# A minibinder against a nuclear transport factor 2 family protein

A phenylalanine stands out on one strand of this target, met from both a helix and the tail of the starting binder. The target is a nuclear transport factor 2 family protein from Gammaproteobacteria, and the binder is a helical miniprotein of 81 residues. Every structure and binding outcome here is computed, and none is measured.

Target sequence: MYRIFLTLLLQFVVSINSQASTEVEVFEPIDKLFAAISNVKHQDMRATVTESFVLLEDGEVWTIEDLISVVSPSEYARTNFFSIINIETMNDIALVNYWNKANFDNKKSSEDVIWLESAVIKKVNGMWLILQMHSTRLEPNAVSENVVFTQQKI

Starting binder: MSDFLSKEDKEVFAEWEAKSEEVLKKNGDPDSSTEEVSALGRETLKIRIESLKIVNKYAKESDSEEVDKELLKIYVKLQPI

Here is the predicted structure of the unmutated complex.
């Protein structure tokens, strides 16, 4: 009786930790893409996406090369912040909905921009890569007061 | 004020004016695609950034704060995701 209970409790703990580890792994390519954008590392951007990657941006359909073409050095430092709405993982596919805030700063001026985004993440050869993203730019007053942003590490 | 501007600087302002006029014309044209108008708009914002950098070159320090804020507002409109 006592050993059976400890075995069931251990299986429950392992299941919880596995789910949390999966969600961290699924978000990792998104986190890496934005770090690469901030650091203007084009090859690192390519490494986060599948060959068939599509970004739906501002009513347009972009490839990873279209996205790279507008990521260049500037006087403004870009820092991203995220708030995960939900993650849903089904085998080798994950759906991620999140708030994305970018701060742009050059010591004289600072501006925030906020998007509401979704991503489809696919596991390819043991690696989670971004298959698709959709981004909608928001007015600052469109953000719910309950949204808590967490700064990414660059 | 305009007499001290170089020929190159005057051409940037003229280009800004010409592109702004072109955007208004294309946006009112029912045959123009959304993608075409958006691309033209992005080019116009890039030229506006250059025009504001010229304004900032001749601005007093007290006036440059407003120009710097406007530059950043336009820059972030061009930034994706």
């Amino acid at each position: 009786m006592y050993r059976i209970f400890l075995t069931l409790l251990l299986q429950f703990v392992v299941s919880i930790n596995s789910q949390a580890s999966t969600e961290v792994e699924v978000f990792e390519p998104i986190d890496k893409l934005f770090a690469a954008i901030s650091n203007v590392k084009h090859q690192d951007m390519r490494a986060t996406v599948t060959e068939s990657f599509v970004l739906l941006e501002d009513g347009e359909v972009w490839t990873i090369e279209d996205l790279i073409s507008v990521v260049s050095p500037s006087e403004y430092a870009r820092t991203n912040f995220f708030s995960i709405i939900n993650i849903e993982t089904m085998n080798d596919i994950a759906l991620v909905n999140y708030w994305n805030k970018a701060n742009f700063d050059n010591k004289k001026s600072s501006e925030d921009v906020i998007w509401l985004e979704s991503a489809v993440i696919k596991k390819v050869n043991g690696m989670w890569l971004i298959l698709q993203m959709h981004s909608t730019r928001l007015e600052p007053n469109a953000v719910s007061e309950n949204v808590v942003f967490t700064q990414q590490k660059i | 004020m305009s007499d001290f501007l170089s020929k190159e600087d005057k051409e940037v302002f003229a280009e800004w004016e010409a592109k702004s006029e072109e955007v208004l014309k294309k946006n009112g044209d029912p045959d123009s695609s959304t993608e075409e108008v958006s691309a033209l708009g992005r080019e116009t914002l890039k030229i506006r950034i250059e025009s504001l950098k010229i304004v900032n070159k001749y601005a007093k320090e007290s006036d440059s704060e407003e120009v710097d804020k406007e530059l950043l507002k336009i820059y972030v409109k061009l930034q994706p995701i």

That phenylalanine is the target's Phe104, contacted by binder Tyr75, Val76 and Gln79. The binder's tail ends in Pro80 and Ile81, the latter in a largely hydrophobic pocket formed by target Phe34, Ile37, Leu55, Leu67 and Glu117. All mutations are in the binder, and each trial builds on the running best, initially the starting design.

## Helix 3 and the acidic edge

Trial 1 is Lys77Met, at a helix 3 position that only grazes target Arg137. With the running best as the baseline, the mutation keeps predicted affinity about level, and it is not carried forward. Methionine grazes Arg137 too, so this side chain probably contributes little, charged or not.

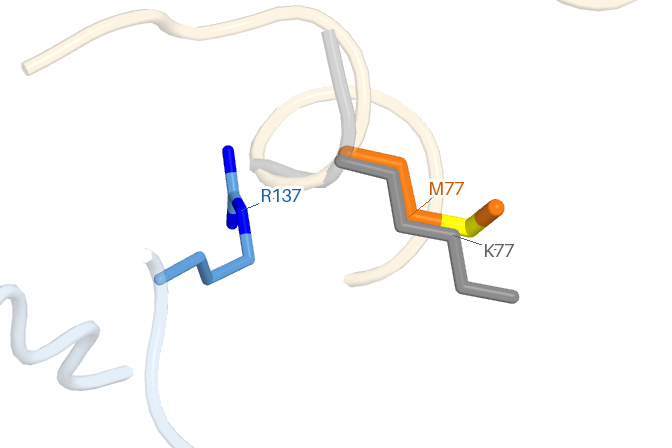
Lys77Met beside target Arg137, with the old side chain gray, the new one orange and target residues blue. Here and below, any dashes link polar atoms that lie close in one sampled model; a bond that most other predictions lack is treated as absent in the text.

Trial 2 combines Thr34Ile and Arg42Ile in helix 2. Thr34 has no steady target contact, while Arg42 forms a salt bridge with target Glu60. Here is what the pair does to this binder: it lowers predicted affinity, and it is dropped. Neither isoleucine holds a contact, and binder Pro80 loses target Leu67. The missing salt bridge is a plausible cause, though the mutations are not tested separately.

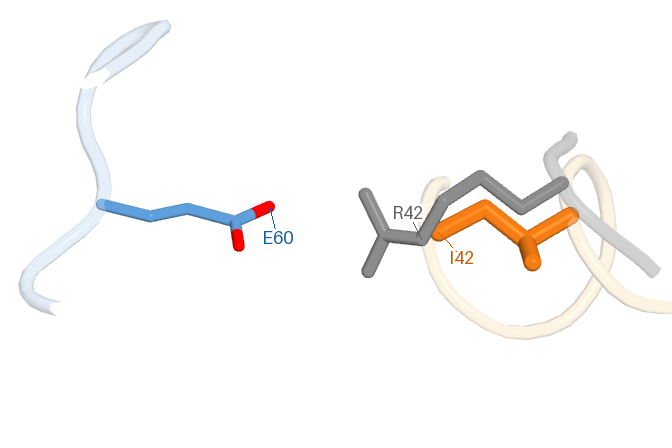
Arg42Ile with target Glu60.

Trial 3 is Val76Leu. The valine rests against target Phe104, Glu111 and Val113, and its backbone hydrogen-bonds to Arg137. Val76Leu on the target: a probable wash in the model, so valine stays. Leucine keeps the same partners while the tail's contacts rearrange, suggesting that the spot has room for a somewhat larger hydrophobic group.

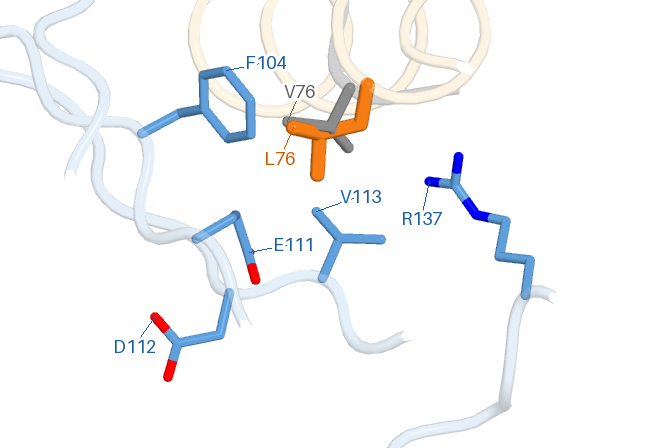
Val76Leu among target Phe104, Glu111, Val113 and Arg137.

Trial 4 pairs Ser38Glu, where the serine brushes target Glu60, with Val76Ile at the same Phe104 patch. The pair is predicted to leave the binder about as potent as the running best, and neither mutation is kept. Isoleucine reproduces valine's contacts. Glu38 lies against target Glu60 but brings its negative charge near both that residue and Asp58, so added contact and repulsion may cancel.

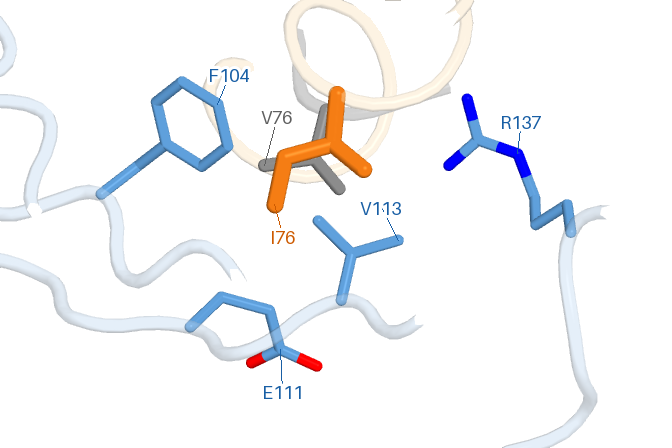
Val76Ile with target Phe104, Glu111, Val113 and Arg137.

## The tail and the surface around target Phe104

Trial 5 makes Gln79Tyr and Pro80Gly. Gln79 touches target Phe104 and bonds through its backbone to Arg137. Pro80 nestles among target Glu57, Trp62, Leu67 and Val70, with a backbone bond to Arg78. This variant is predicted to bind far less tightly than the running best, and it is discarded. The pose shifts: Tyr79 reaches target Val70 and Val71 but loses the Arg137 bond, and Gly80 has only a backbone bond to Trp115. Removing the proline ring probably costs packing and rigidity, although the tyrosine may share the blame.

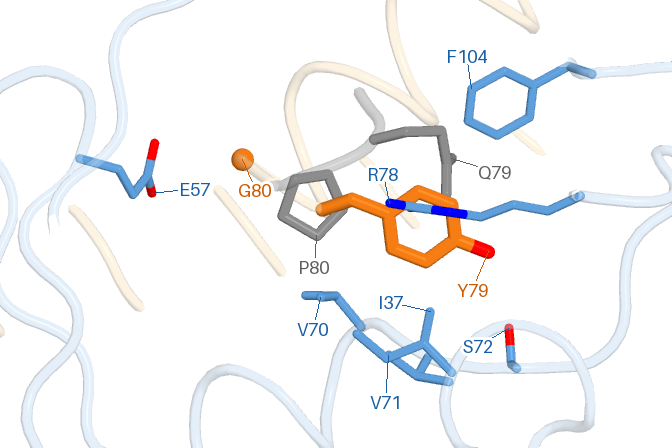
Gln79Tyr and Pro80Gly near target Glu57, Val70, Val71, Arg78 and Phe104.

Trial 6 is Leu72Asn, replacing a leucine that lies across target Tyr76, Ser109, Ser110 and Glu111. Measured against the running best only by computation, the mutation lowers predicted affinity, so leucine stays. Asparagine hydrogen-bonds to target Tyr76, Asn106 and Ser109 but packs against Tyr76 alone. Polar groups must give up water to form such bonds, which here seem a poor exchange for leucine's broad nonpolar coverage.

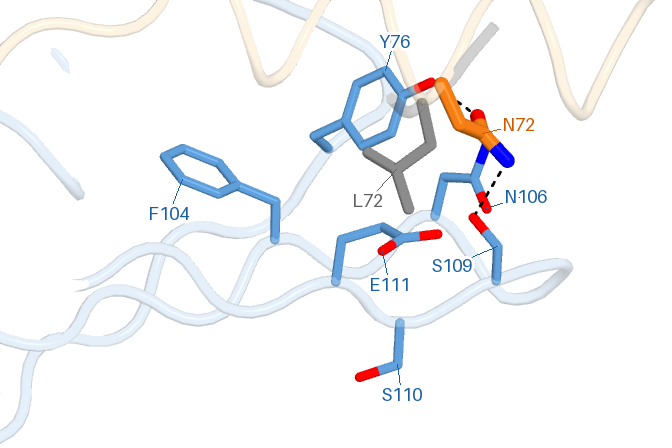
Leu72Asn with target Tyr76, Asn106, Ser109, Ser110 and Glu111.

Trial 7 is Val76Tyr, again at the valine facing target Phe104, Glu111 and Val113. Here the model's answer is a large rise in affinity, and the variant becomes the running best. Tyrosine has the same partners as valine, but the pose shifts. Binder Leu45 now meets target Trp62 and Asp66, binder Asn27 bonds to the backbone of target Gly59, and the salt bridge from binder Arg42 to target Glu60 disappears. The gain may owe more to this reseating than to the ring's own contacts.

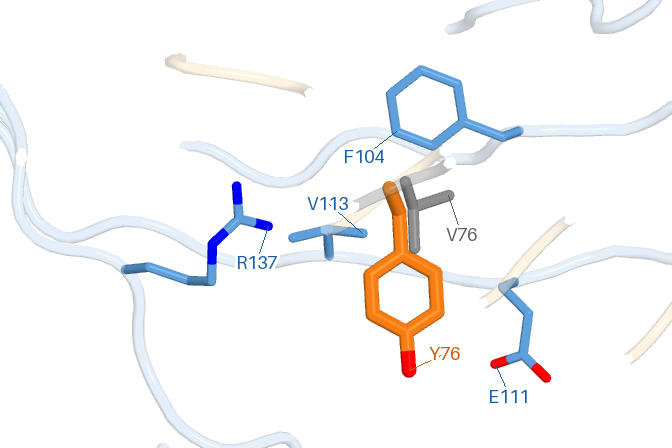
Val76Tyr against target Phe104, Glu111, Val113 and Arg137.

Trial 8 is Pro80Leu. In the new pose the proline touches target Glu57, Trp62 and Val70, and its backbone bonds to Trp115. Pro80Leu on the target: a probable and severe impairment of predicted binding, so proline stays. The model cannot place this binder with confidence, leaving no contacts to interpret. As with glycine, hydrophobic or not, the replacement lacks proline's compact ring, which may be what fits the tail to this spot.

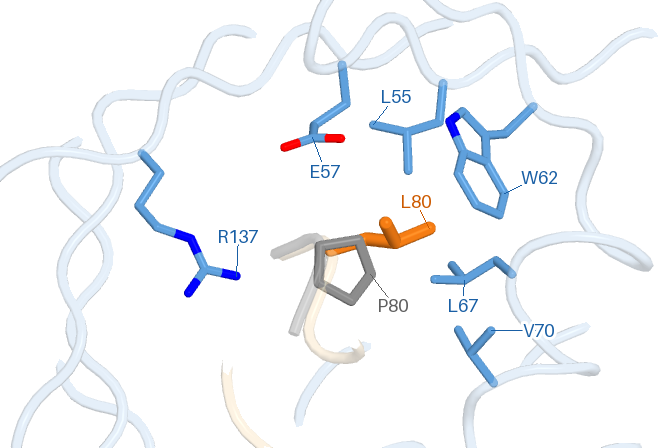
Pro80Leu near target Leu55, Glu57, Trp62, Leu67 and Val70.

Trial 9 combines Leu52Asn, at a helix 2 leucine lying against target Val70, with Tyr76Val, which returns the residue facing Phe104 to valine. The pair is predicted to make the binder more potent than the running best, and both mutations are carried forward. Asn52 only skims target Val70, and Val76 keeps the tyrosine's partners. Binder Pro80 regains target Leu67 and its backbone bond to Arg78, and Ile81 regains its bond to Glu57.

This design differs from the start only by Leu52Asn, so that mutation accounts for the gain over the start, and tyrosine is not required. Asparagine's own contacts do not explain the benefit; it may let helix 2 settle more favorably.

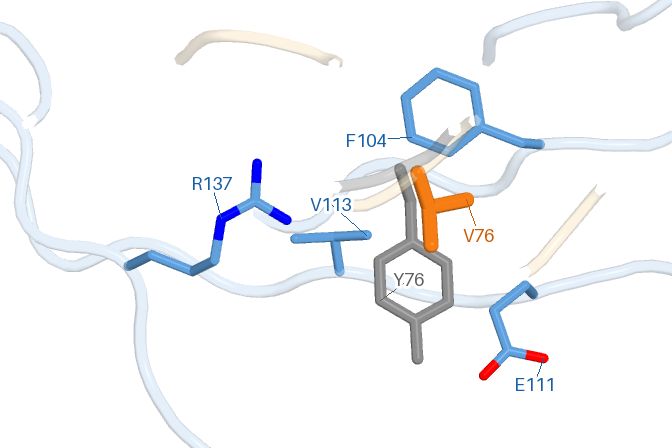
Tyr76Val with target Phe104, Glu111, Val113 and Arg137.

## Helix 2 and the pocket around the terminus

Trial 10 makes Ala59Glu and Ile81Met. Ala59 touches target Glu75 and Tyr76, while Ile81 fills the hydrophobic pocket, its backbone bonded to target Glu57, Arg78 and Asn100. The variant is expected to bind about as tightly as the running best, which stands. Glu59 adds a hydrogen bond to the backbone of target Glu75, while binder Lys60 loses touch with that residue. Met81 keeps the backbone bonds and trades target Glu117 for Met133, suggesting that the pocket accepts another nonpolar shape.

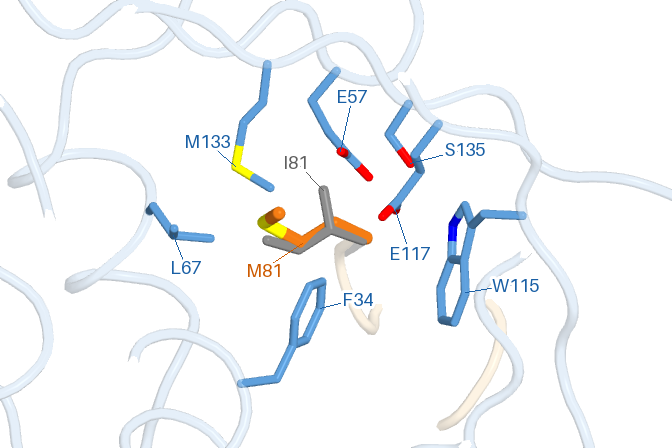
Ile81Met among target Phe34, Leu67, Glu117 and Met133.

Trial 11 pairs Ile49His with Leu71Phe. Ile49 rests on target Ser69, and Leu71 makes only glancing contact with target Tyr76. Against the running best, the pair lowers predicted affinity and is set aside. Histidine swaps the packing for a hydrogen bond to the backbone of Ser69, and phenylalanine remains marginal. The loss of isoleucine's fit could be responsible, but so could the added bulk at position 71.

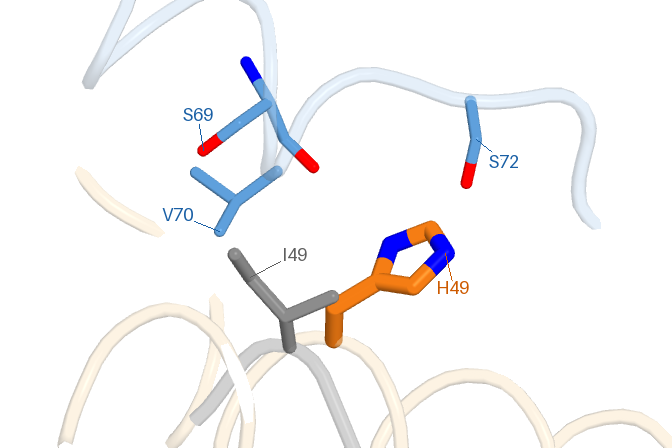
Ile49His beside target Ser69, Val70 and Ser72.

Trial 12 is Gln79Leu, at the tail residue that touches target Phe104 and bonds through its backbone to Arg137. What this does to the binder is lower its computed affinity, so glutamine stays. Leucine preserves both contacts, so the cause is not evident locally. Nearby, binder Lys77 loses its backbone bond to Arg137 and Pro80 loses target Leu67. Glutamine may help position the tail in a way that neither leucine nor the earlier tyrosine does.

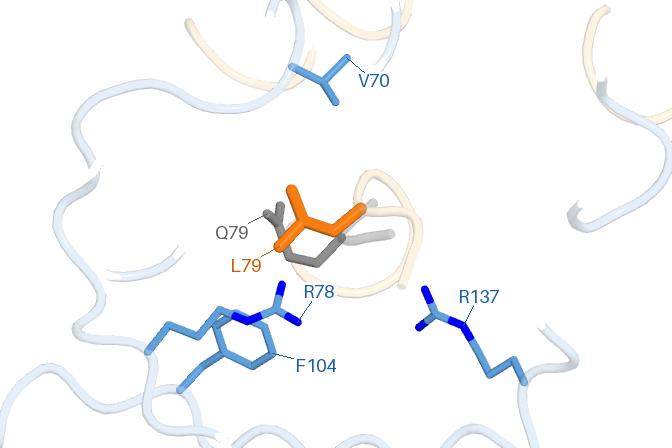
Gln79Leu with target Val70, Arg78, Phe104 and Arg137.

Trial 13 combines Lys60Arg and Leu71Val. The lysine leans on target Glu75, and the leucine brushes target Tyr76. The pair on the target: a probable wash by prediction, and neither is kept. Both replacements repeat the old contacts, as might be expected of conservative changes at the periphery.

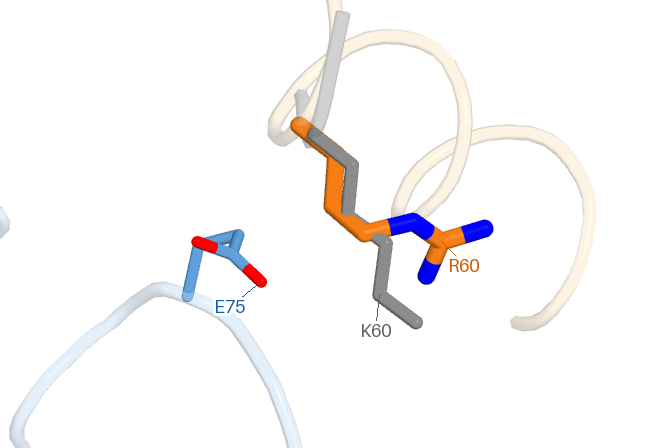
Lys60Arg next to target Glu75.

Trial 14 makes Ile49Leu, at the residue on target Ser69, and Tyr75Met. The binder's tyrosine hydrogen-bonds to target Ser74 and lies against Ser74, Tyr76 and Phe104. The model suggests that the pair renders the binder less potent than the running best, and it is dropped. Leu49 still touches Ser69, and Met75 keeps the aromatic neighbors but loses Ser74 entirely. Tyrosine's combination of ring and hydroxyl probably suits this mixed patch, though both losing pairs that alter Ile49 leave that position under suspicion too.

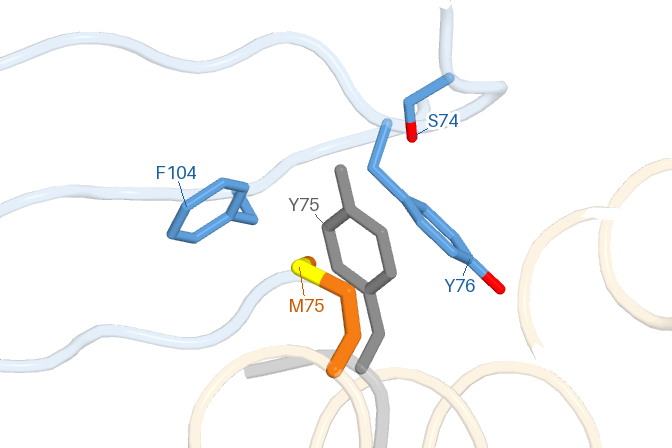
Tyr75Met with target Ser74, Tyr76 and Phe104.

Trial 15 is Ile81Leu, alone at the pocket lined by target Phe34, Ile37, Leu55, Leu67 and Glu117. This variant is predicted to bind about as tightly as the running best, and isoleucine stays. Leucine gives up Ile37, Glu117 and the backbone bond to Asn100, and picks up Met133. Together with the methionine variant, this suggests that the pocket is flexible about the branching of a nonpolar side chain.

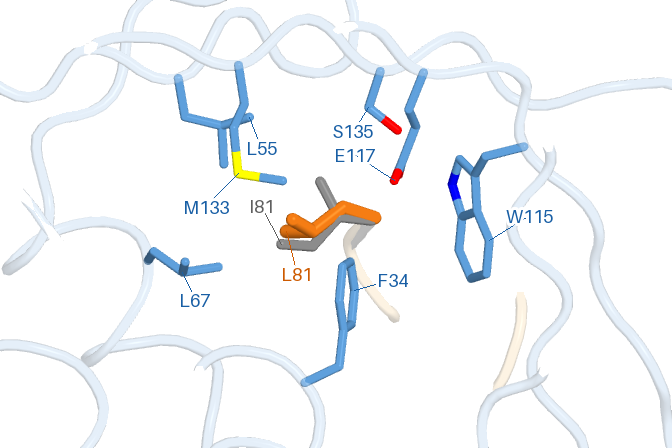
Ile81Leu among target Phe34, Leu55, Leu67, Glu117 and Met133.

## The charged rim

Trial 16 pairs Asp68Leu with Pro80Arg. Asp68 forms a salt bridge with target Lys108, and Pro80 sits among target Glu57, Trp62, Leu67 and Val70. With the running best as the baseline, predicted affinity holds about level, and the pair is not adopted. Leu68 still touches Lys108 and gains a backbone bond to target Tyr76. Arg80 keeps Glu57, Trp62 and the Arg78 backbone bond, adding a hydrogen bond to the Glu57 backbone and a salt bridge with target Glu60. These polar contacts, unavailable to glycine or leucine side chains, may make up for the lost ring, although Asp68Leu could also contribute.

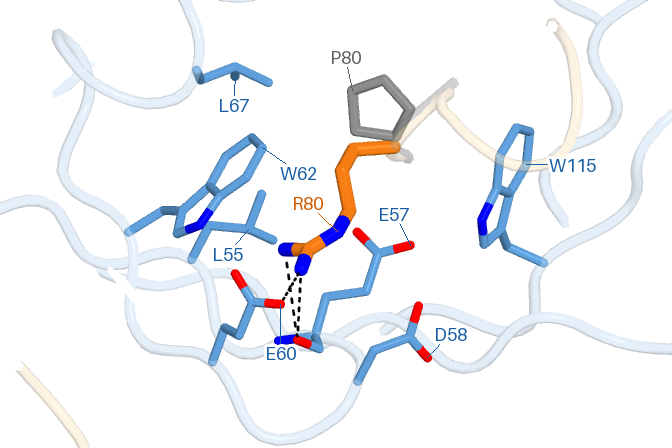
Pro80Arg with target Glu57, Asp58, Glu60 and Trp62.

Trial 17 is Glu65Asp, shortening a side chain that just reaches target Lys108. Its effect on this binder is to leave predicted affinity essentially unchanged, so glutamate stays. Aspartate forms a salt bridge with Lys108, while binder Val76 loses target Glu111. The bridge may add little because binder Asp68 already pairs with that lysine.

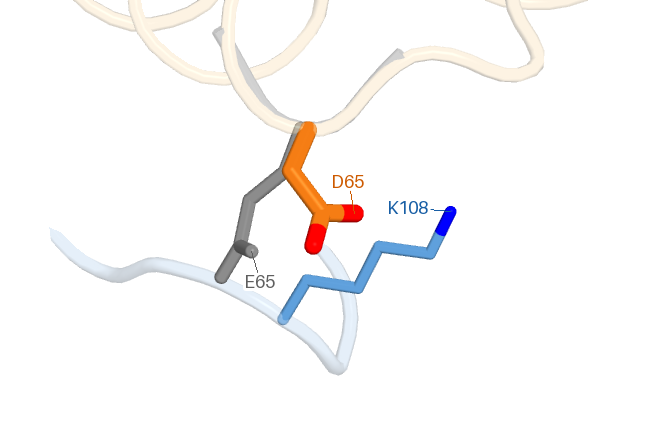
Glu65Asp beside target Lys108.

Trial 18 combines Thr44Asn and Arg48Ser. Thr44 grazes target Glu60, while Arg48 forms a salt bridge with target Asp58 and lies along Trp62 and Val70. The pair on the target: a probable impairment in the model, and it is rejected. Asn44 hydrogen-bonds to Glu60, but Ser48 retains only a faint contact with Val70, and the tail loses its backbone bonds to target Arg78 from Pro80 and to Glu57 from Ile81. Losing arginine's charge and long aliphatic stem is the likelier cause, though it is not isolated.

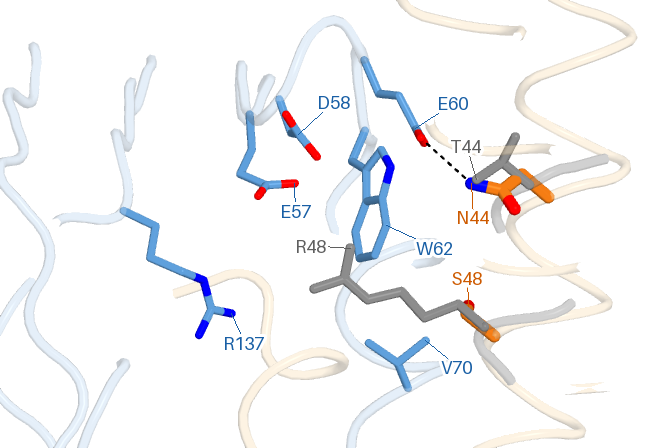
Arg48Ser and Thr44Asn near target Asp58, Glu60, Trp62 and Val70.

## The whole interface

The best design overall comes from trial 9 and differs from the start only by Leu52Asn. It is predicted to bind far better than the start, with a confidently modelled interface.

Final binder: MSDFLSKEDKEVFAEWEAKSEEVLKKNGDPDSSTEEVSALGRETLKIRIESNKIVNKYAKESDSEEVDKELLKIYVKLQPI

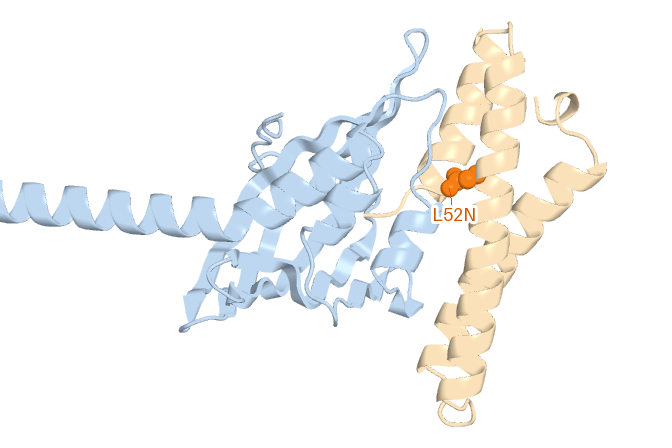
The final complex, with the target pale blue, the binder pale orange and the side chain that differs from the start as orange spheres.

The predictions favor a binder whose tail ends in a nonpolar residue at position 81, reaching target Phe34, Leu55 and Leu67 while its backbone bonds to Glu57 and Arg78. Isoleucine and leucine serve about equally, and methionine appears tolerated. Glutamine is favored at 79 and proline at 80, where arginine is a possible alternative seen only alongside another mutation.

On helix 3, they favor leucine at binder position 72 and tyrosine at 75, against the target's Tyr76 and its neighbors. Position 76 takes a hydrophobic or aromatic side chain against target Phe104; tyrosine helps with Leu52 present but is untested with Asn52. On helix 2, they favor asparagine over leucine at 52 and, less certainly, isoleucine at 49 and arginines at 42 and 48 facing the target's acidic residues.

The changes to avoid are leucine at 79 or 80, asparagine at 72, and the pairing of Tyr79 with Gly80. Extra hydrogen bonds or salt bridges at the rim bring no predicted gain in these trials, and they are not worth seeking at the expense of existing packing.